How does a small protein hold a surface where exposed hydrophobic strands lie among acidic loops and helices? That is the problem posed by this site on a DUF4259 domain-containing protein from Actinomycetaceae, faced here by a 63-residue minibinder.

Target sequence: MKDALQKVTAEIEHGTAKLGWDRPPALYALVKTSTLLGQPDLPPDIAQQVRAEWDGGDNHLSAILQEQMPEDNIEEMLPRLAWPEDVLGAVVCVERVIVPPEVEQQAPDDEDAAIEFISNHPQRAEVRLVVSALRSGETWSMIRARDFDADETVASGDNLVPQLAELLTASLTPDHD

Starting binder: PEVYFILLSEDGIRFITWEEIEELYEDNFDEFKEFIEDIIEMLSSDSGRRRLLRFRRRRLAQQ

Structure prediction before any mutation:
């Protein structure tokens, strides 16, 4: 399942790059491709596309776009999600502005002043984060920087964006009590 | 954490290591590596994570 997670995460990252920057956050459900193709109301043209993309493996995952949302609410929304049982995982794709830690330490305490300081700082970076998780606990993260916007410069790893990975994993964990 | 990069080939997508991408990256590799390591440190630190969340909400792209 880890290889399937890595593959679908990379496919989403690569596909999103073709659409360009300045996009709203996107959320995807991950299902087994075989489960998806077993849906009786799946449109035939969608079924044909899914079969063409399927590698034939029992562990192959298909990503289903749930919604694109206004920026700034994904961290509020993720803790409130519940996924149906046939959803084995999820992927979030979000753009963020970041600065190095030493620059962050120089920012004013006033929030509006800090935003202006960060927004105009020459060391600011714009990144696209694609983070995925399975109910079984595996995660994958991909980071594309706007200043190094090429497929070969995308950084990948198990837990490069731990905050988003934790939120996404929590959304896949059943509530109780 | 271990960091990998994407290599696109005739056989599809493959994840490669710092050592492998260094062999492909002739100029400015040290600048690239420092930039990526800084980004990853930012995304994994507590204060970096807090800053990322706050400033995202203030519509930085509208300025």
């Amino acid at each position: 399942m880890k290889d399937a997670l890595q593959k679908v995460t990379a496919e989403i990252e690569h596909g999103t790059a073709k659409l360009g920057w300045d996009r709203p956050p996107a959320l995807y459900a991950l299902v087994k491709t075989s489960t998806l193709l077993g849906q009786p109301d799946l449109p035939p043209d969608i079924a044909q596309q899914v079969r063409a993309e399927w590698d034939g493996g029992d562990n192959h995952l298909s990503a289903i776009l749930q919604e694109q949302m206004p920026e700034d609410n994904i961290e509020e929304m993720l803790p409130r999600l519940a996924w149906p049982e046939d959803v084995l995982g999820a992927v979030v794709c979000v753009e963020r502005v970041i600065v190095p830690p030493e620059v962050e330490q120089q920012a004013p305490d006033d929030e509006d002043a800090a935003i202006e300081f960060i927004s105009n700082h020459p060391q600011r970076a714009e990144v696209r984060l694609v983070v995925s998780a399975l109910r079984s606990g595996e995660t994958w993260s991909m980071i594309r920087a706007r200043d190094f916007d090429a497929d070969e410069t995308v950084a990948s790893g198990d837990n490069l964006v731990p905050q988003l990975a934790e939120l996404l994993t929590a959304s896949l964990t059943p509530d109780h009590d | 954490p271990e960091v990998y990069f994407i290599l696109l080939s005739e056989d599809g997508i493959r994840f490669i290591t710092w050592e492998e991408i260094e062999e492909l990256y002739e100029d400015n590799f040290d600048e690239f590596k420092e930039f990526i390591e800084d980004i990853i440190e930012m995304l994994s630190s507590d204060s970096g994570r807090r800053r990322l969340l706050r400033f995202r909400r203030r519509r930085l792209a509208q300025q």

All structures and outcomes here are computed predictions about the interface, not measurements. Each step makes replacements in the running best, initially the starting binder, and only improvements carry forward.

Problem: Binder R58, in helix 3, grazes target D72 and E111. Predict the consequence of R58W for target engagement.

Solution: Probably no change. The tryptophan only brushes target E95 and I115, apparently exchanging one marginal contact surface for another.

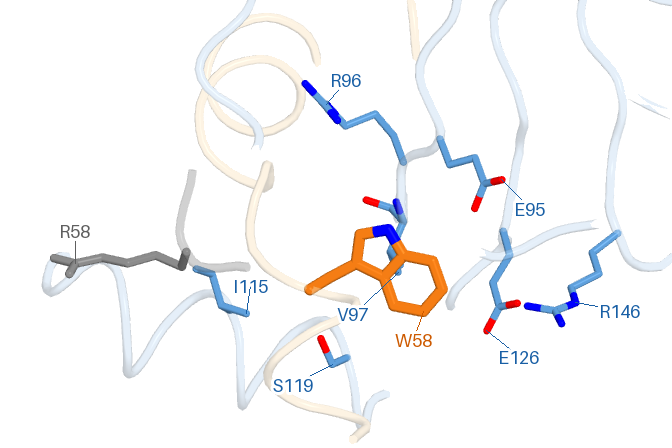
R58W near target E95 and I115, with the old binder overlaid on the new pose, the old side chain gray, the new orange and target residues blue. The close-ups each come from a single predicted structure, whose polar contacts are dashed; the text goes by what most predictions agree on, which may be fewer bonds.

Problem: Binder I39, in helix 2, rests against target I98, V127 and I143. How does I39L compare with the running best in affinity?

Solution: The prediction is a close match. Leucine loses target I143 but retains I98 and V127, so a similar hydrophobic shape seems sufficient.

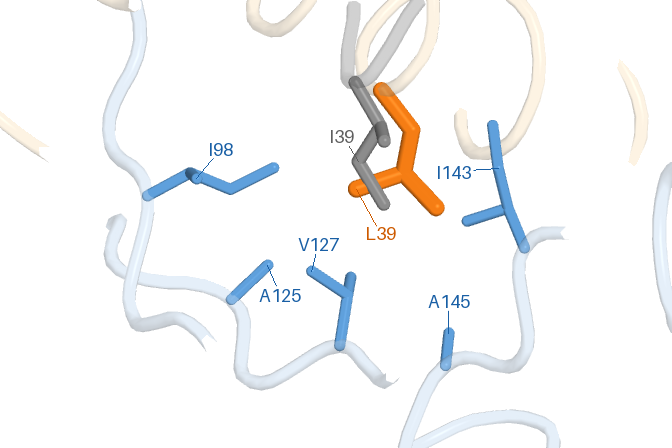
I39L among target I98, V127 and I143.

Problem: In binder helix 3, R51 and L60 lack steady partners, while L52 skims target V97. R51N, L52M and L60A together: gain, loss, or wash?

Solution: A predicted wash. N51 hydrogen-bonds to the backbone of target V99 and meets E104, M52 reaches target I98, and A60 stays free. Added contacts need not bring a net benefit.

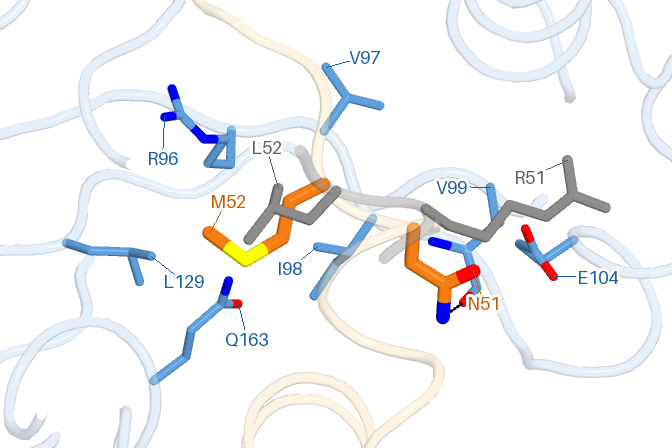
L52M and R51N beside target I98, V99 and E104.

Problem: Binder L8, in strand 1, lies against target D151. Is L8R something I'd regret ordering, binding-wise?

Solution: No, predicted binding improves greatly, and L8R is kept. Arginine lies along target H14 and hydrogen-bonds to the A10 backbone, suggesting that its reach and polar tip suit this helix. Elsewhere, binder R56 gains a salt bridge to target E95.

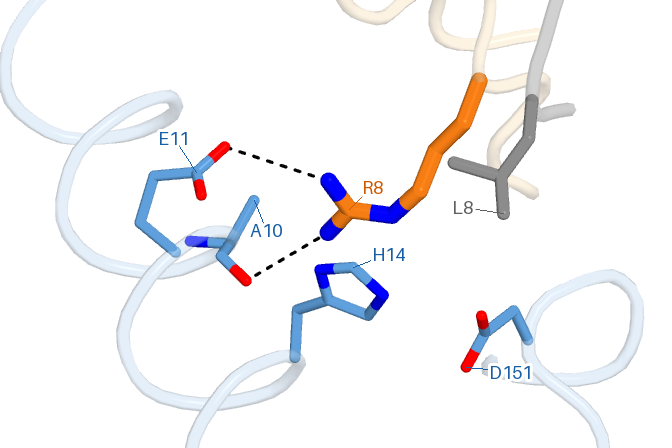
L8R with target A10, E11, H14 and D151.

Problem: Binder I21, in helix 1, grazes target E152, while F55, in helix 3, covers target V97, I115, I118 and S119. Would I21T with F55L lose grip?

Solution: Yes, the modelled grip loosens. The binder repositions, T21 has no lasting partner, and L55 only skims target R96. Lost aromatic coverage is a plausible cause, though neither replacement is tested alone.

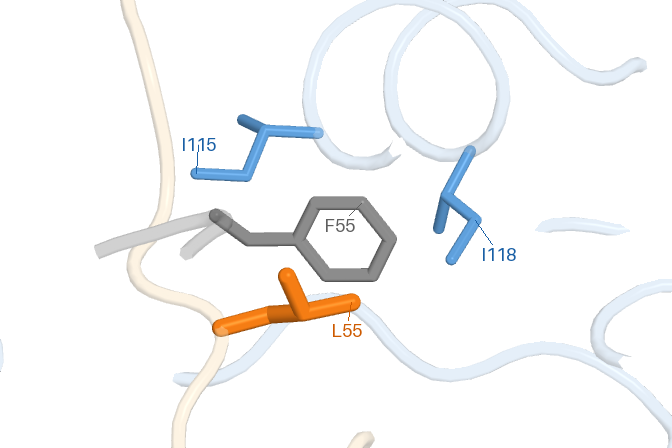
F55L near target I115 and I118, with the old binder overlaid on the new pose.

Problem: Binder R8 engages target A10 and H14, L52 meets target V97 and I98, and R54 brushes target E111. Could you tell me whether R8L, L52I and R54F improve affinity?

Solution: No, predicted affinity drops sharply. In an altered pose, L8 retains target H14 without the backbone hydrogen bond, I52 disengages, and F54 meets target R96. Undoing the helpful L8R probably contributes.

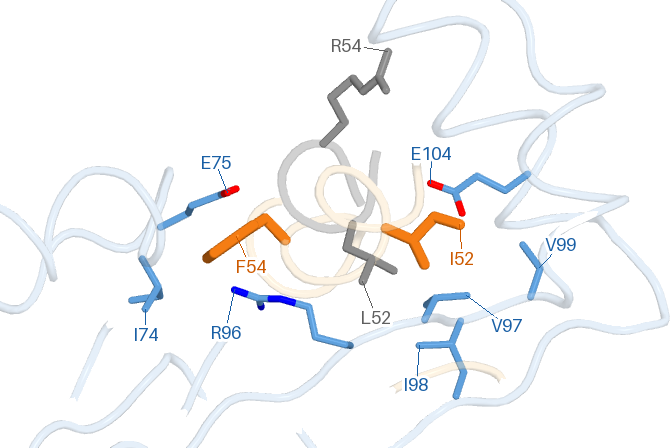
R54F and L52I near target R96, V97 and I98, with the old binder overlaid on the new pose.

Problem: Binder F32, in helix 2, sits against target F148 and T153. Predict the consequence of F32T for engagement.

Solution: Probably weaker engagement. Threonine keeps the same neighbours, but the binder moves and its L52 leaves target V97 and I98. A small polar side chain presumably substitutes poorly for ring-against-ring packing.

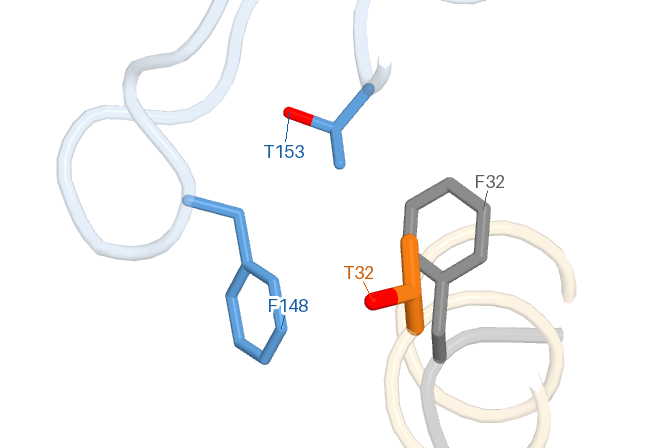
F32T beside target F148 and T153.

Problem: Binder Y4, in strand 1, contacts target W140 and S156, while I36, in helix 2, skims target T153 and A155. How does Y4N with I36V compare with the running best?

Solution: Its predicted affinity falls far short. The pose changes, and N4 keeps the backbone hydrogen bond to target S156 but loses the packing, while V36 grazes target A155. Backbone pairing may be insufficient without the ring, although I36V could share responsibility.

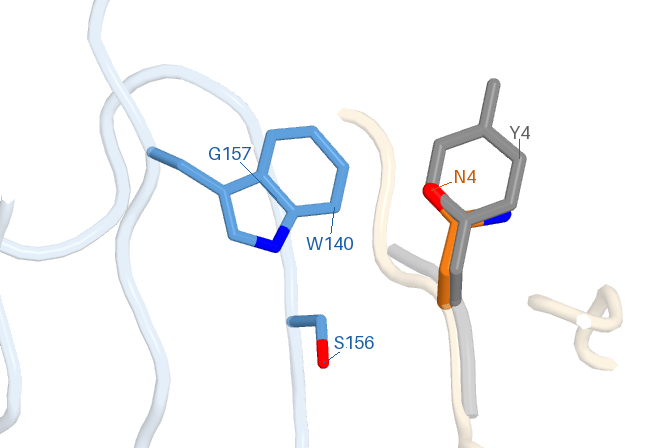
Y4N beside target W140 and S156.

Problem: Binder L60, late in helix 3, lightly touches target D22 and P24. Quick check on L60H: gain, loss, or wash?

Solution: A wash, by prediction. Histidine merely brushes target D22, consistent with a peripheral position.

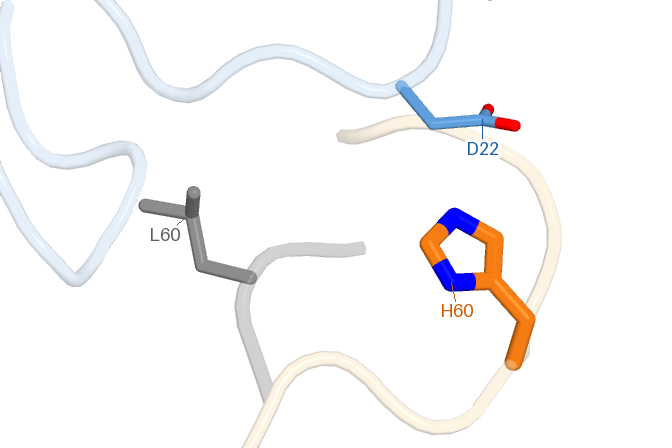
L60H near target D22, with the old binder overlaid on the new pose.

Problem: On the binder's strands, F5 covers target T153, V154 and A155, and F15 meets target Q6, W140 and S156. Would I regret ordering F5L with F15W?

Solution: Probably, as computed binding gets much worse. W15 adds a hydrogen bond to target Q6 and reaches A10 and M142, but L5 only skims its target neighbours. The lost strand packing may outweigh those additions, or tryptophan may be too bulky.

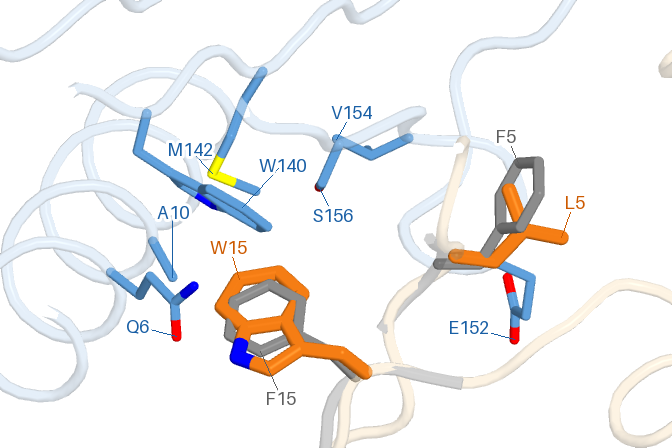
F15W and F5L with target Q6, W140, M142 and V154.

Problem: Binder F15 rests on target Q6, W140 and S156, and F35, in helix 2, on target A145, D147 and F148. Would F15T with F35I lose grip?

Solution: Yes, the expected grip loosens greatly. T15 disengages and I35 retains only target F148. Binder Y4 and I6 also lose target W140 and M142, respectively, suggesting that removing these rings unsettles neighbouring packing.

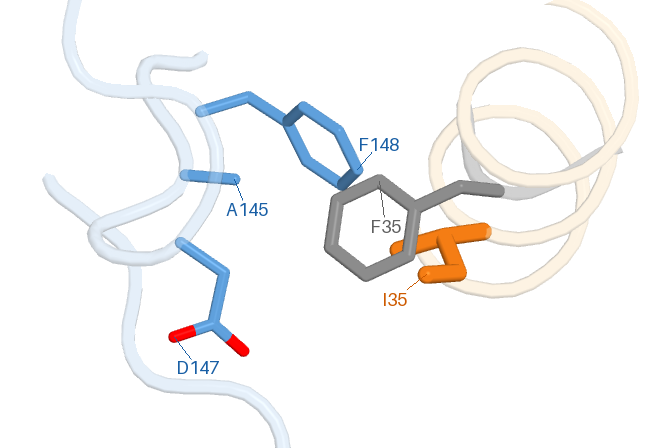
F35I beside target A145, D147 and F148.

Problem: The binder's terminal P1 leans on target L160, while I36 grazes target T153 and A155. Do P1Q and I36M improve affinity?

Solution: Yes, predicted affinity improves, and both carry forward. Q1 has no steady partner, while M36 settles against target A155. Methionine's longer, flexible chain may close a gap, although its contribution is not isolated.

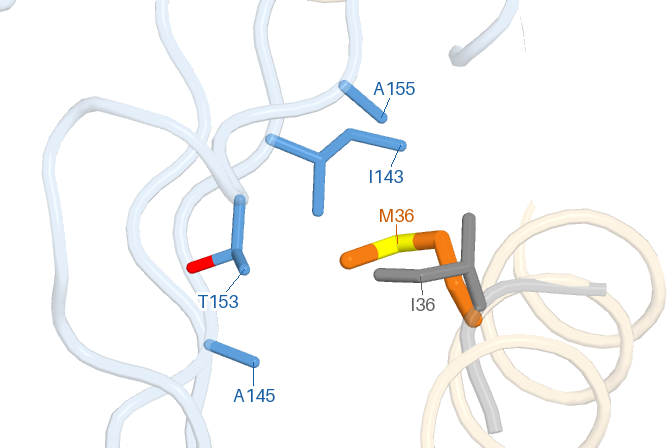
I36M near target T153 and A155.

Problem: Binder R8 now forms a salt bridge to target E11 besides engaging A10 and H14. Binder I39 meets target I98, V127 and I143, and R54 is unengaged. Predict the consequence of R8K, I39N and R54L.

Solution: Probably much weaker engagement. The binder resettles, and K8 keeps target H14 but trades A10 and E11 for a salt bridge to D151. N39 retains only target I98, and L54 brushes target E111. A polar amide in a hydrophobic patch and the loss of arginine's hydrogen bonding are both plausible costs.

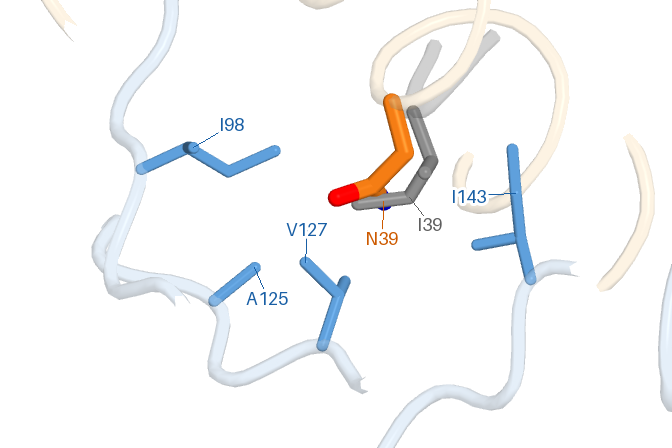
I39N among target I98, V127 and I143.

Problem: Binder R56, in helix 3, now only grazes target R96. How does R56A compare with the running best?

Solution: Its predicted affinity is about the same. Alanine lightly touches target D72, so the arginine seems dispensable here.

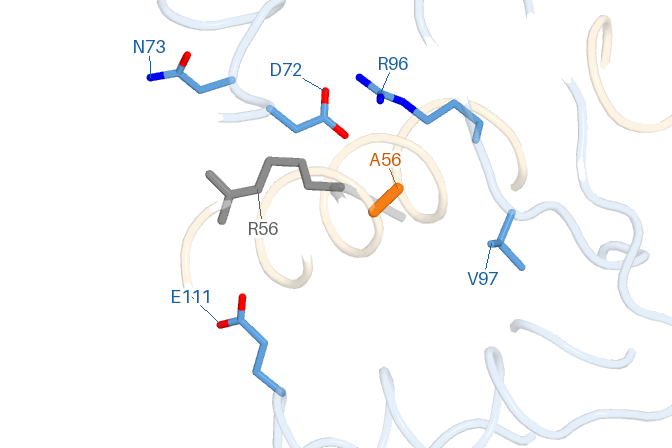
R56A near target D72 and R96.

Problem: Binder L52 contacts target R96 and Q163, with a backbone hydrogen bond to the former, while L60 skims target E71. L52H with L60F: gain, loss, or wash?

Solution: A computed wash. The pose adjusts, and neither new residue finds a steady partner. The contacts do not explain why the losses are tolerated.

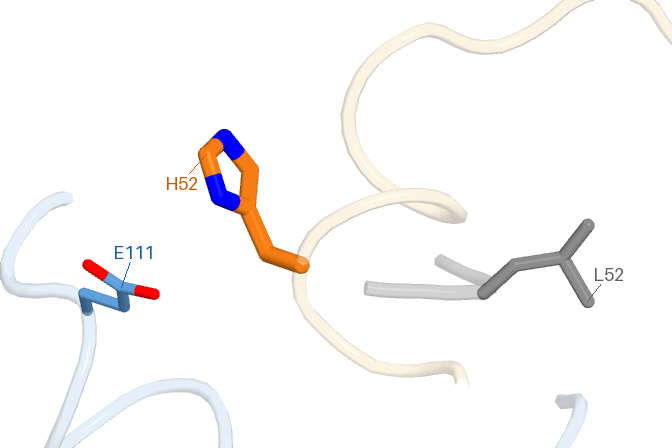
L52H with target E111, the old binder overlaid on the new pose.

Problem: In binder helix 2, F32 meets target F148 and T153, and L43 nestles among target I98, L129 and I143. Would I regret ordering F32Y with L43N?

Solution: Probably, since predicted binding is far worse. Y32 preserves its packing and hydrogen-bonds to the backbone of target T153, whereas N43 leaves its hydrophobic cluster for target V161. That makes L43N the likelier cause, without proving it.

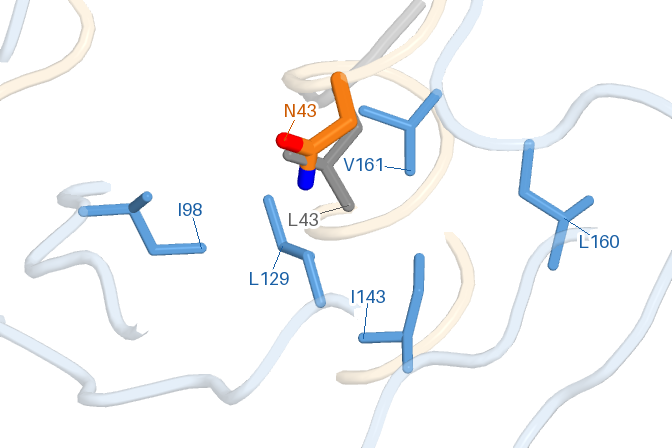
L43N with target I98, L129, I143 and V161.

Problem: Binder S44, in helix 2, touches target P162. Would the S44T variant lose grip?

Solution: No, the modelled grip stays about the same. The binder moves and threonine also reaches target L160, but its extra methyl group apparently adds little.

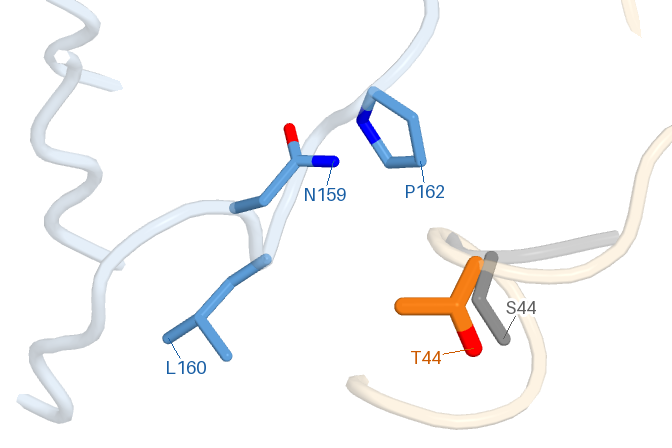
S44T beside target L160 and P162.

Problem: Binder I6, in strand 1, contacts target M142, I21 rests on target E152, and R56 brushes target R96. Could you tell me whether I6P, I21L and R56A improve affinity?

Solution: Yes, predicted affinity improves, and all three are kept. In a shifted pose, P6 meets target M142 and V154, L21 retains target E152, and A56 reaches target V97. Proline often disrupts strands, but its compact ring may fit here. R56A alone is neutral, which points to the other replacements or the combination.

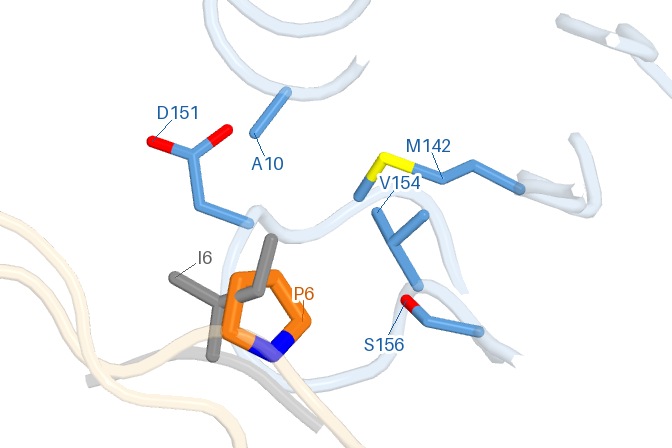
I6P beside target M142 and V154.

Problem: Binder M42, in helix 2, lies across target I98, V99 and P100. Predict the consequence of M42A for engagement.

Solution: Probably no change. Alanine and binder E41 both meet target P101, and binder I39 gains target A125, while binder R8 loses target A10 and H14. The gains and losses may cancel.

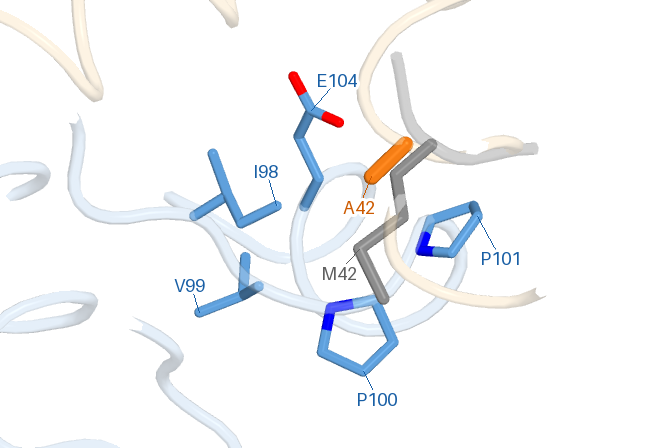
M42A near target I98, V99, P100 and P101.

The best design overall carries P1Q, I6P, L8R, I21L, I36M and R56A. It is predicted to bind far better than the start, with a confidently modelled interface.

Final binder: QEVYFPLRSEDGIRFITWEELEELYEDNFDEFKEFMEDIIEMLSSDSGRRRLLRFARRRLAQQ

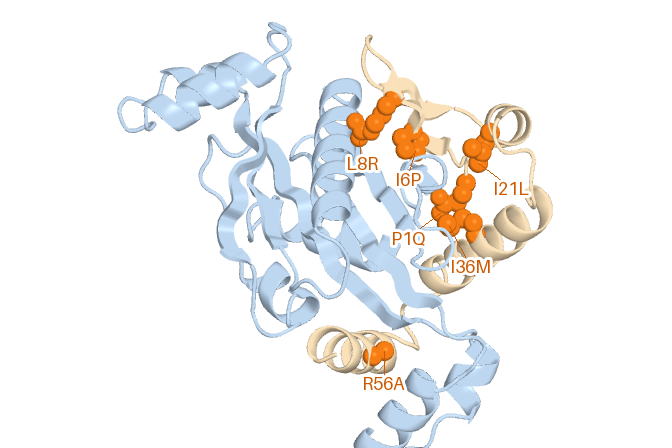
The final complex, with the target pale blue, the binder pale orange and side chains that differ from the start as orange spheres.

What does this target want from a binder? The predictions favor hydrophobic coverage of its strands, with a long polar side chain at the edge. Arginine at binder position 8, reaching target A10, E11 and H14, gives the clearest single gain. They also favor keeping the binder's aromatics: Y4 and F15 against target W140, F5 along target T153 to A155, F32 and F35 around target F148, and F55 against target I115. Of these, only F32 is tested alone.

In binder helix 2, the predictions favor isoleucine or leucine at 39 and leucine at 43, facing the patch around target I98. Binder M36 and P6 add packing, though each arrives with other replacements, while positions 42, 44, 56, 58 and 60 tolerate the single changes tried. The predictions argue against shrinking the interface aromatics, placing asparagine in the hydrophobic patch, or expecting a new hydrogen bond to make up for lost packing.